A tyrosine, set on a β-strand between a phenylalanine and a valine, is the landmark of one surface of an ASCH domain-containing protein from Lachnospiraceae. This protein served as the target for a minibinder of 72 residues.

Target sequence: MIRPILFNTDMVKSILDGRKTVTRRCVKAKSKNACGFYVTFRKSDNAFMGVYDYDENEMQYDNQQTQPAYPGDILWARETWRVGAWDIQNQMIVFDYKDGTCGELTYIHDRELLERLVNQSREDAQKAGCKYNGADFIWKKGKSPCRWHPSIHMSKEAARIWLKVTDVRVERLQDISGMDVLKEGVNSHVHPEADYFDMNQREMFQSLWNSTIDKKQIDTYGWEANPWVWVIEFERCERPESEV

Starting binder: SIKDEGPWTSFQLNGKTVEVPFTEEDTEDNPEAAFSRAIVISGGISSSVDSLSESEKKVVRLIIKLALKRFN

Modelled complex:
């Protein structure tokens, strides 16, 4: 199955550098009426069995959560983006990405989306006072005046990062090792063979994790709460042929 | 660790962590033995189910029954 996944710009850079091969996402109660969830493991091998929502008023509530991804799924990364250029006649847009990369001309199948993006971008160029050459606004490559769009609004056509899911598991957040922190894309200032490597890496990851958690939710999902997390392992892959 | 001793479940309850180890003798129609084995962790301090309110104990018993049903 093909699924979207959100990454901030630092995580995108880590993936592009080949450093990030795993991501952690909080386990949360999913059912609207759920009071919470519980996690279950098998005796023989400590294997993960499932995450289940519960409602304290139901005696036989069976609400096993679906996983955010399954091995073999293809993920496309949603990242912060902007319109960098366009060619309306050929229905193409160049997307810029927040890491500083400028994309190539990309065909936009949705004509209405193309027109909305171009019209909005012309408004941005006019407000920025961009030079007009008699036909359209112009600017230097990489200096687009167009607004940055949040990752949640990124369409699949603009995706440049495709990931094949290799493993999915559930862990307590604080069980992360120093080597796993490297796989999260966090560089080490300490050699992996040093006695305090795991401690140093876990401290760096604690700081990163807490920075991504809403202040109102830190008591529930912050590092000190040691929440349950989905651990999703992946590797980069090419855009699927169905998405060319 | 508790994870190595057999089937078990874990959940958050009012800022506390509850961990329940099960044995092969536990059944979904008799949750009291598993209930008495539950460990309640708050602020890094472990305690028994006696530290829970009556409404919290009801939730723990519910989850035990649900989890035991899944082990069958």
């Amino acid at each position: 199955m093909i699924r979207p996944i959100l990454f901030n710009t630092d995580m995108v850079k880590s993936i592009l550098d080949g450093r990030k091969t795993v991501t952690r996402r909080c386990v949360k109660a999913k059912s609207k009426n759920a009071c919470g969830f519980y996690v279950t493991f098998r005796k023989s091998d400590n294997a993960f069995m499932g995450v289940y929502d519960y409602d304290e008023n139901e005696m036989q509530y069976d609400n096993q959560q679906t996983q955010p991804a399954y091995p073999g799924d293809i993920l496309w990364a949603r990242e912060t983006w902007r319109v960098g250029a366009w060619d309306i006649q050929n229905q193409m847009i160049v997307f810029d990405y927040k890491d500083g990369t400028c994309g190539e001309l990309t065909y936009i199948h949705d004509r209405e989306l193309l027109e909305r993006l171009v019209n909005q971008s012309r408004e941005d160029a006019q407000k920025a006072g961009c030079k007009y050459n008699g036909a359209d606004f112009i600017w230097k490559k990489g200096k687009s005046p167009c607004r940055w769009h949040p990752s949640i609004h990124m369409s699949k056509e603009a995706a440049r990062i495709w990931l094949k899911v290799t493993d999915v598991r559930v862990e307590r957040l604080q069980d992360i090792s120093g080597m796993d922190v490297l796989k999260e894309g966090v560089n080490s200032h300490v050699h992996p063979e040093a006695d305090y490597f795991d401690m140093n890496q876990r401290e760096m990851f604690q700081s990163l994790w807490n920075s991504t958690i809403d202040k109102k939710q830190i008591d529930t999902y912050g590092w000190e709460a040691n929440p349950w997390v989905w651990v999703i392992e992946f590797e980069r892959c090419e855009r699927p042929e169905s998405e060319v | 660790s508790i994870k190595d001793e057999g089937p078990w479940t874990s959940f958050q309850l009012n800022g506390k962590t509850v961990e329940v180890p099960f044995t092969e003798e536990d059944t979904e129609d008799n949750p009291e033995a598993a209930f008495s084995r539950a460990i309640v962790i708050s602020g890094g301090i472990s305690s028994s189910v006696d530290s829970l309110s009556e409404s919290e104990k009801k939730v723990v018993r519910l989850i035990i029954k649900l989890a035991l049903k899944r082990f069958n």

All structures and effects on binding described here were computed rather than measured, and may be mistaken. Each step made one or more substitutions in the parent sequence, meaning the best design up to that point. The starting binder could not be placed on the target with confidence.

Predicted binding after the first step, R70I, was about the same. Replacing a charged residue in the binder's second helix with a branched hydrophobic one left the binding mode undefined, and the parent sequence was kept.

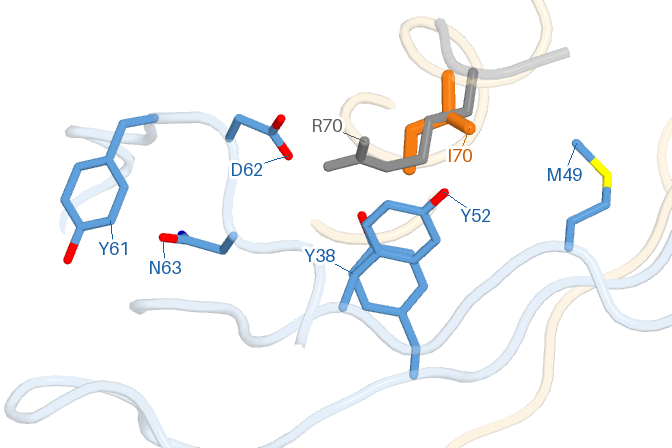
R70I, with the old side chain in gray, the new one in orange, and target residues including Tyr38, Tyr52 and Asp62 in blue. Each close-up shows one of several predicted models, with close polar atoms joined by dashes; some don't hold up in repeat predictions, and the text doesn't count them.

K3Y/A67F/F71L yielded a binder predicted to be looser. It put aromatic rings into a loop and the second helix while removing another ring near the end of that helix. With no reliable model of either complex, the loss could not be traced to a contact.

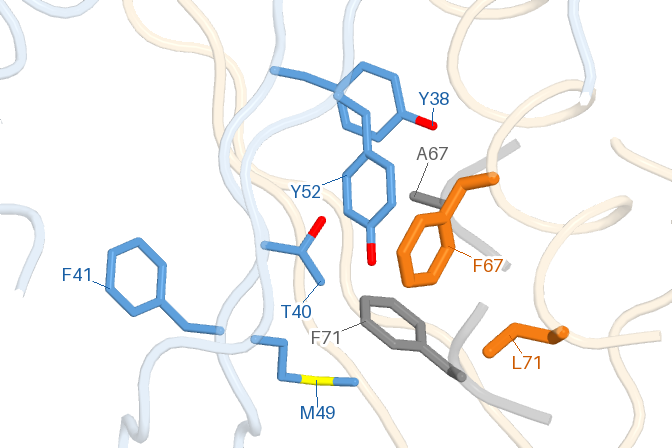
A67F and F71L, shown with target Tyr38, Thr40, Phe41, Met49 and Tyr52.

F11E/L66V/K69I hindered predicted binding. The binder's first strand traded a ring for a charge, and its second helix received two β-branched residues. Such residues generally suit helices poorly, but there was still no dependable interface to examine.

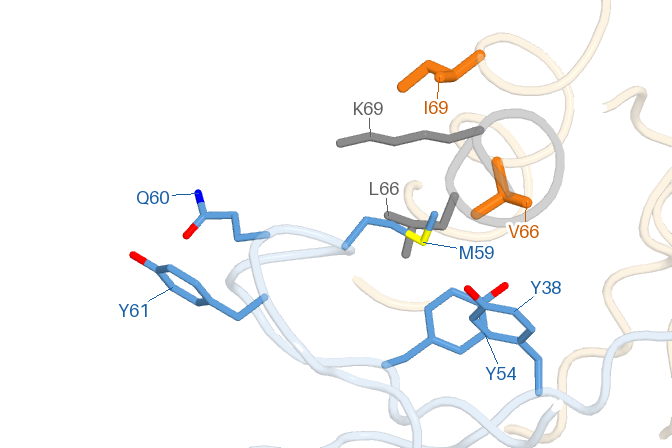
L66V and K69I, with target residues including Tyr38, Tyr54 and Met59.

With R70F installed, the binder was predicted to be inferior. An aromatic ring thus fared worse than isoleucine had at the same helical position, although the uncertain placement offered no explanation.

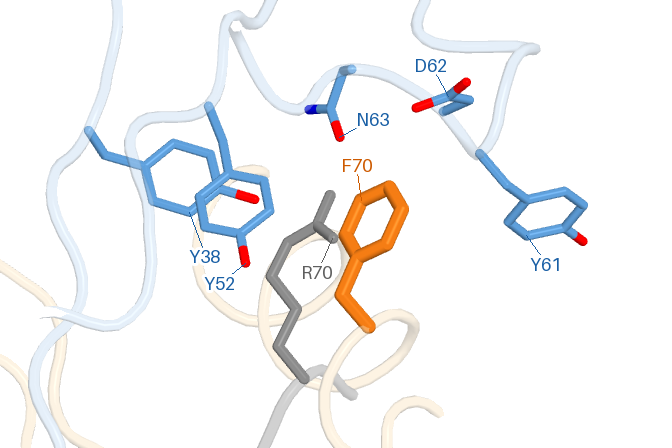
R70F, with target residues including Tyr52, Tyr61 and Asp62.

Binding after E24V/K58A/I63L was computed to be weaker. This step removed a charge from a loop and another from the second helix, and reshaped a hydrophobic side chain in that helix. The complex remained unresolved, and the three effects could not be separated.

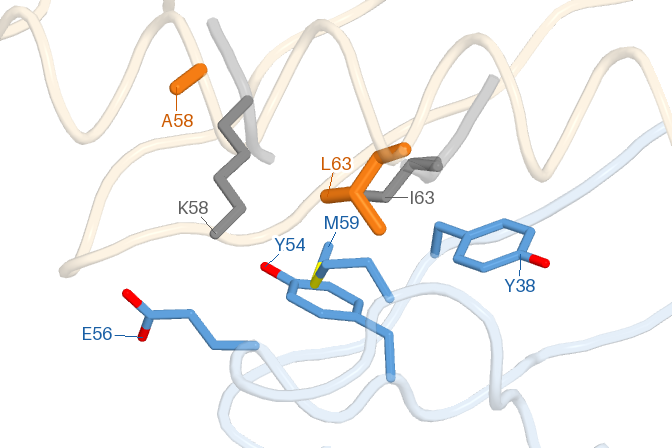
I63L and K58A, shown with target Tyr38, Tyr54, Glu56 and Met59.

I63V yielded a binder predicted to be about equivalent to the parent sequence. A defined placement did emerge, in which Val63 of the second helix rested against target Tyr38 and Tyr54, whose rings offer a natural surface for an aliphatic side chain. Since it brought no clear gain, the substitution was not retained.

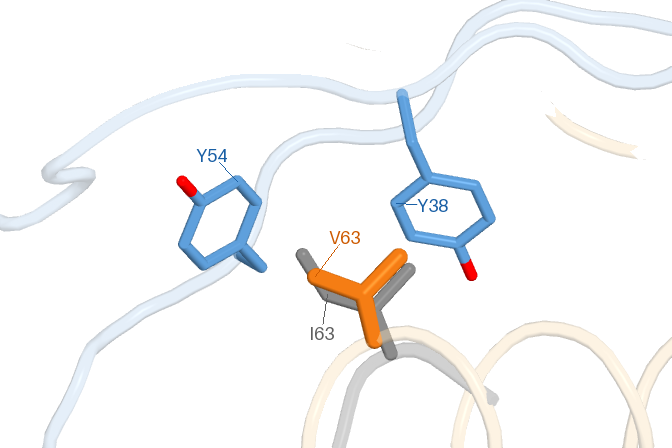
I63V, shown with target Tyr38 and Tyr54.

P21D helped predicted binding. Unlike its parent, the variant took up a definite position, with Asp21 of its second strand against target Lys43. A carboxylate complements the charge of lysine, and removing proline restores a backbone NH and may let a strand adopt a more regular shape. Either effect could have contributed. P21D became part of the parent sequence.

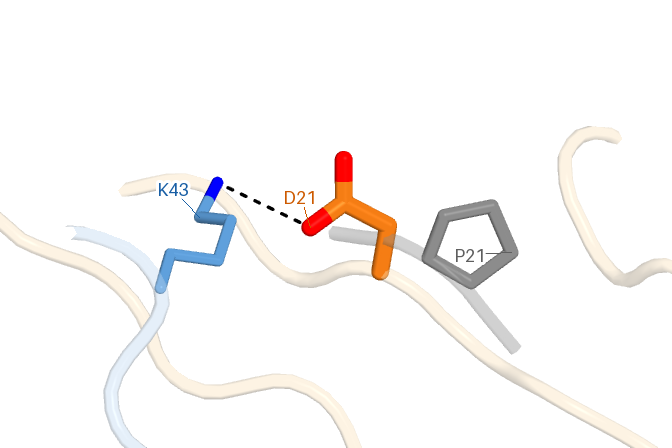
P21D, shown with target Lys43.

With L62K installed, the binder was expected to be inferior. Leu62 of the second helix had lain against Glu56 and Glu58 in a target loop. Lysine kept contact with Glu56 and hydrogen-bonded to its backbone, but no longer met Glu58, and binder Glu5 lost its contact with target Ser44. Leucine, which was kept, may have been the better fit for the methylene groups of these glutamates. Acidic neighbors do not guarantee that a positive charge will help.

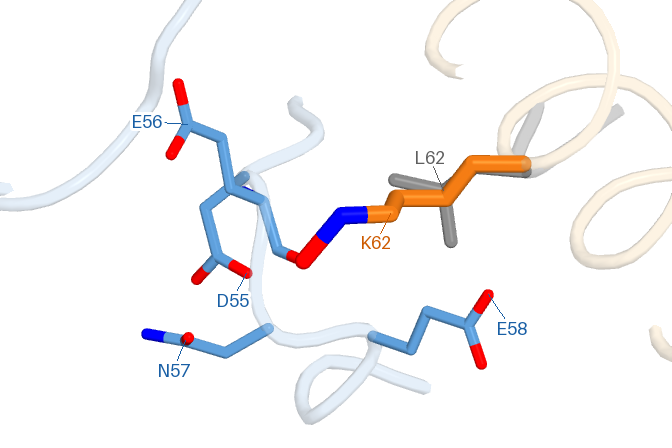
L62K, shown with target Asp55, Glu56, Asn57 and Glu58.

Predicted binding after S10E/V59I was far weaker, and the binder no longer had a reliable placement. In the parent sequence, Ser10 of the first strand made a backbone-to-backbone hydrogen bond with target Val39 and sat against target Trp228, while Val59 of the second helix touched target Tyr54 and Glu56. Both substitutions added bulk at a contact, so crowding was plausible at either site.

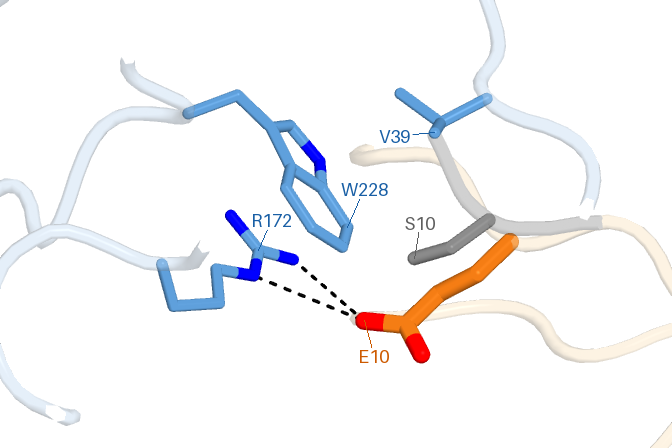
S10E, shown with target Val39, Arg172 and Trp228.

R70E, applied to the same parent, yielded a looser binder in the prediction. Binder Arg70 had leaned on target Tyr52 and formed a salt bridge with target Asp62. With glutamate there, the complex became uncertain. Charge reversal probably turned an attraction into a repulsion.

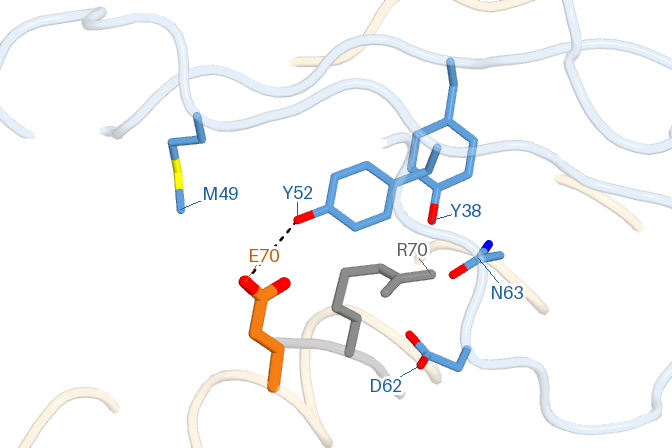
R70E, with target residues including Tyr52, Asp62 and Asn63.

E5L greatly hindered predicted binding. Glu5, in a binder loop, had touched target Ser44, whereas the leucine variant could not be confidently positioned. A bulky hydrophobic group may have suited this loop poorly, but that modest contact did not explain so large a loss.

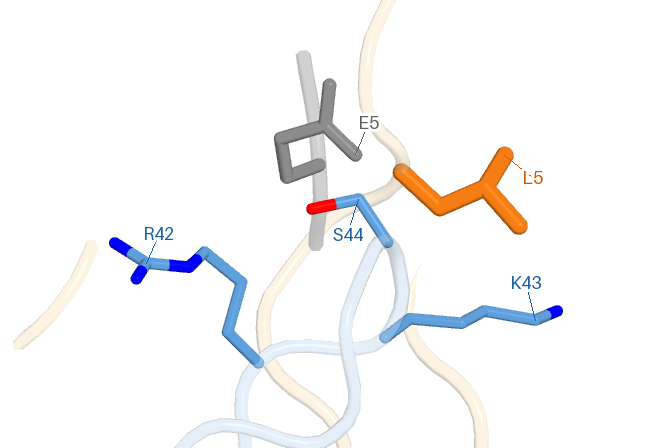
E5L, shown with target Arg42, Lys43 and Ser44.

With T9I/L66K installed, the binder was predicted to be superior. Leu66 of the second helix had only grazed target Tyr38, Tyr54 and Met59. Lys66 formed salt bridges with target Asp55 and Asp62 and hydrogen bonds to the backbone of target Asn57 and Gln60. Such a cluster of oxygen atoms can replace the water that an ammonium group sheds on binding.

In the first strand, Thr9 had hydrogen-bonded to the backbone of target Val39, and Ile9 instead packed against target Tyr38 and Thr40. Binder Glu5 lost its packing with target Ser44. Both substitutions were carried forward, and because neither was tried alone, the gain belonged to the pair.

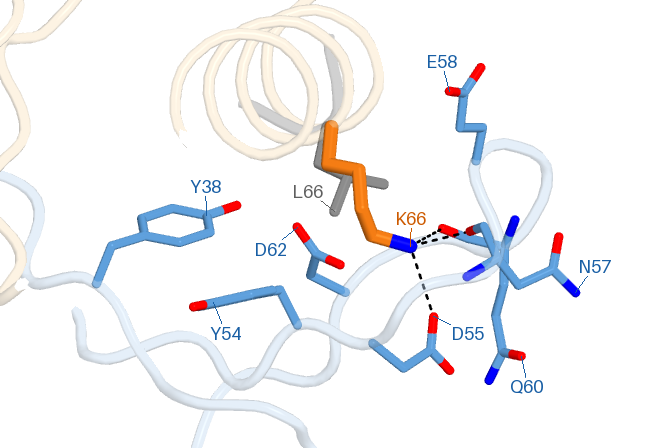
L66K, with target residues including Asp55, Asn57, Gln60 and Asp62.

Binding after D4Q/W8V/I63M was predicted to be far weaker, with no dependable model of the complex. Binder Asp4, in a loop, had made no steady contact. Trp8 of the first strand, however, had paired its backbone with target Phe41, lain against Phe41 and Lys43, and hydrogen-bonded to target Asn46. Binder Ile63 had met target Tyr38 and Tyr54. Losing the large ring was a plausible cause, as was placing a flexible methionine against the tyrosines.

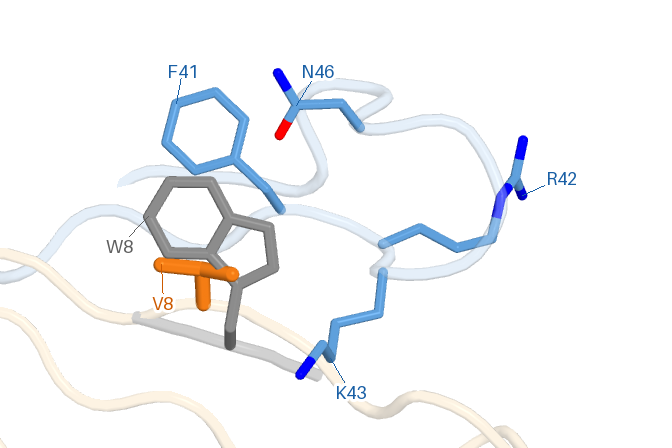
W8V, shown with target Phe41, Arg42, Lys43 and Asn46.

I63M/R70Y yielded a binder computed to be far looser. It altered two contacts of the second helix, Ile63 with target Tyr38 and Tyr54 and Arg70 with target Tyr52, and the defined binding mode disappeared. The presence of I63M in both this step and the previous one cast suspicion on methionine without isolating its effect.

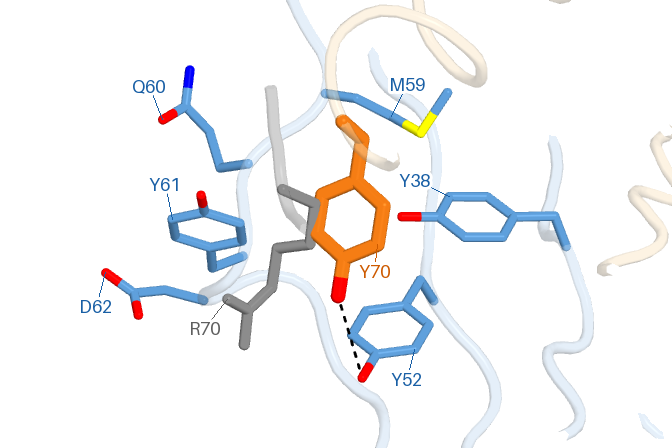
R70Y, with target residues including Tyr52, Tyr61 and Asp62.

G6K helped predicted binding and entered the parent sequence. Glycine and lysine at this loop position both merely brushed target Lys43, so the contacts did not account for the gain. A change in the loop's preferred conformation was one possibility.

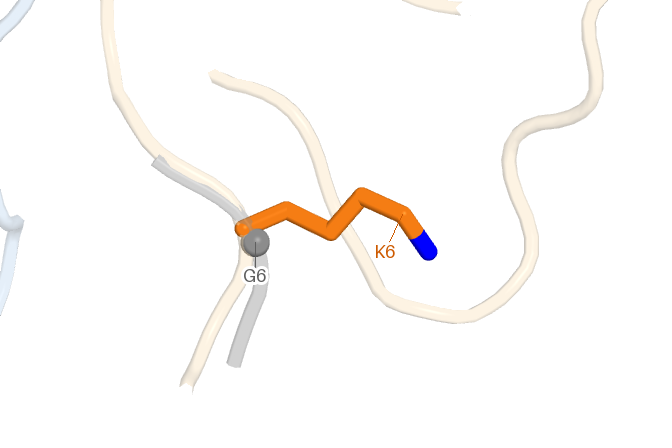
G6K, with no target residue near enough to be drawn.

With W8Y installed, the binder was predicted to be roughly equivalent. Tyrosine reproduced the tryptophan's interactions with the target: backbone pairing with Phe41, packing against Phe41 and Lys43, and a hydrogen bond to Asn46. Elsewhere, binder Lys6, Ser10 and Gln12 gained contacts with target Lys43, Phe41 and Arg172, respectively, while binder Lys66 and Lys69 lost some packing against the target's acidic loop. Either aromatic side chain appeared to serve, and the parent sequence was unchanged.

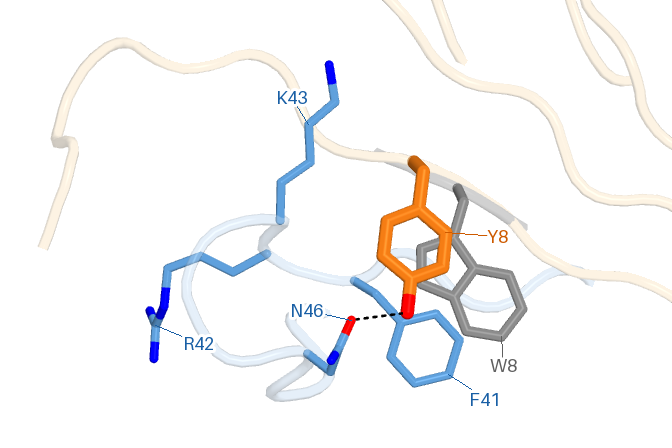
W8Y, shown with target Phe41, Arg42, Lys43 and Asn46.

Predicted binding after E5G/P7I/W8Y was stronger. Pro7 of the first strand had only skimmed the surface, whereas Ile7 packed against target Met49, and Tyr8 preserved the contacts of Trp8. Binder Glu5 had hydrogen-bonded to the backbone of target Lys43 and Ser44. Now Gly5 bonded to Lys43 through its own backbone, and binder Lys6 paired with the backbone of the same residue. In the second helix, Arg70 gained packing with target Asp62 and Phe71 with target Tyr38, while Lys69 lost its packing with target Gln60.

Since W8Y alone had been neutral, the gain probably required one or both of the other substitutions. A flexible glycine and the removal of proline may have let the backbone pairing extend. All three were carried forward.

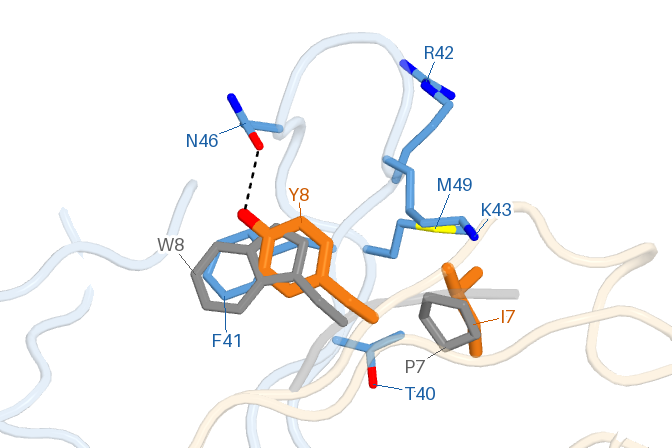
W8Y and P7I, with target residues including Phe41, Lys43, Asn46 and Met49.

T17N/K66H/A67L yielded a binder predicted to be looser. In the second strand, Asn17 kept the threonine's hydrogen bond to target Arg172 and added packing, and in the second helix, Leu67 touched target Tyr38 as alanine had. His66 hydrogen-bonded to target Tyr38 and Asn63 and met target Met59, but lacked the lysine's salt bridges and its bonds to the loop backbone. Among other shifts, binder Gln12 and Arg70 lost hydrogen bonds to target Arg172 and Asp62, respectively. Replacing lysine with the shorter, mostly uncharged histidine was the likeliest cause, though it was not tested alone.

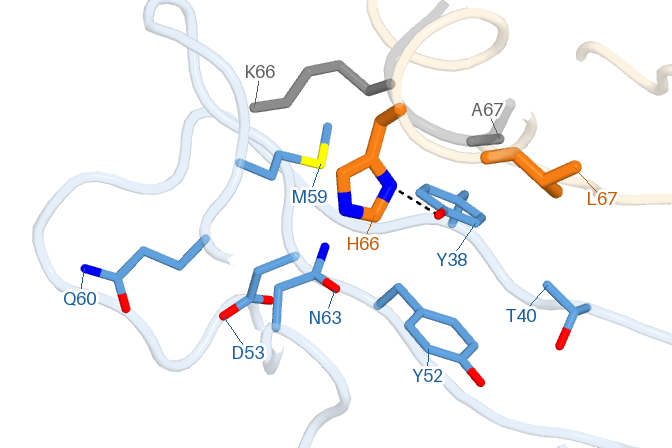
K66H and A67L, with target residues including Tyr38, Met59 and Asn63.

The best design overall therefore carried E5G/G6K/P7I/W8Y/T9I/P21D/L66K. It was predicted to bind far better than the starting sequence, through a confidently modelled interface.

Final binder: SIKDGKIYISFQLNGKTVEVDFTEEDTEDNPEAAFSRAIVISGGISSSVDSLSESEKKVVRLIIKKALKRFN

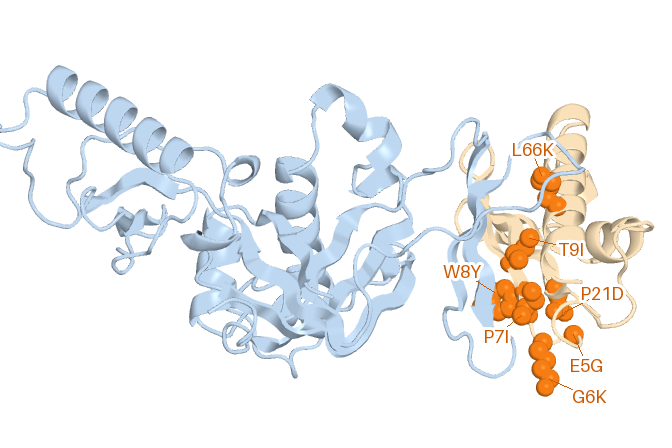
The final complex, with the target in pale blue, the binder in pale orange, and side chains that differ from the start as orange spheres.

Taken together, the predictions favored a binder that met this target with both a strand and a helix. Binder positions 6, 8 and 10 paired their backbones with target Lys43, Phe41 and Val39. Along this stretch, the preferred design had glycine and lysine at 5 and 6, branched hydrophobic residues at 7 and 9, an aromatic hydrogen-bonding residue at 8, and a small serine at 10. On the second strand, aspartate at 21 formed a salt bridge with target Lys43, while the binder's polar residues at 12 and 17 engaged target Arg172.

On the helix, the predictions favored lysine at 66, reaching target Asp55 and Asp62, with binder Lys65 pairing with target Glu58 and leucine retained at 62. Binder Ile63, Ala67 and Phe71 joined Ile9 and Phe11 in a nonpolar cover over target Tyr38, the tyrosine on which strand and helix converged.

The predictions disfavored leucine at binder position 5, lysine at 62, and glutamate or phenylalanine at 70. With less certainty, because they appeared only in combinations, they also argued against valine at 8, larger residues at 10 or 59, methionine at 63 and histidine at 66.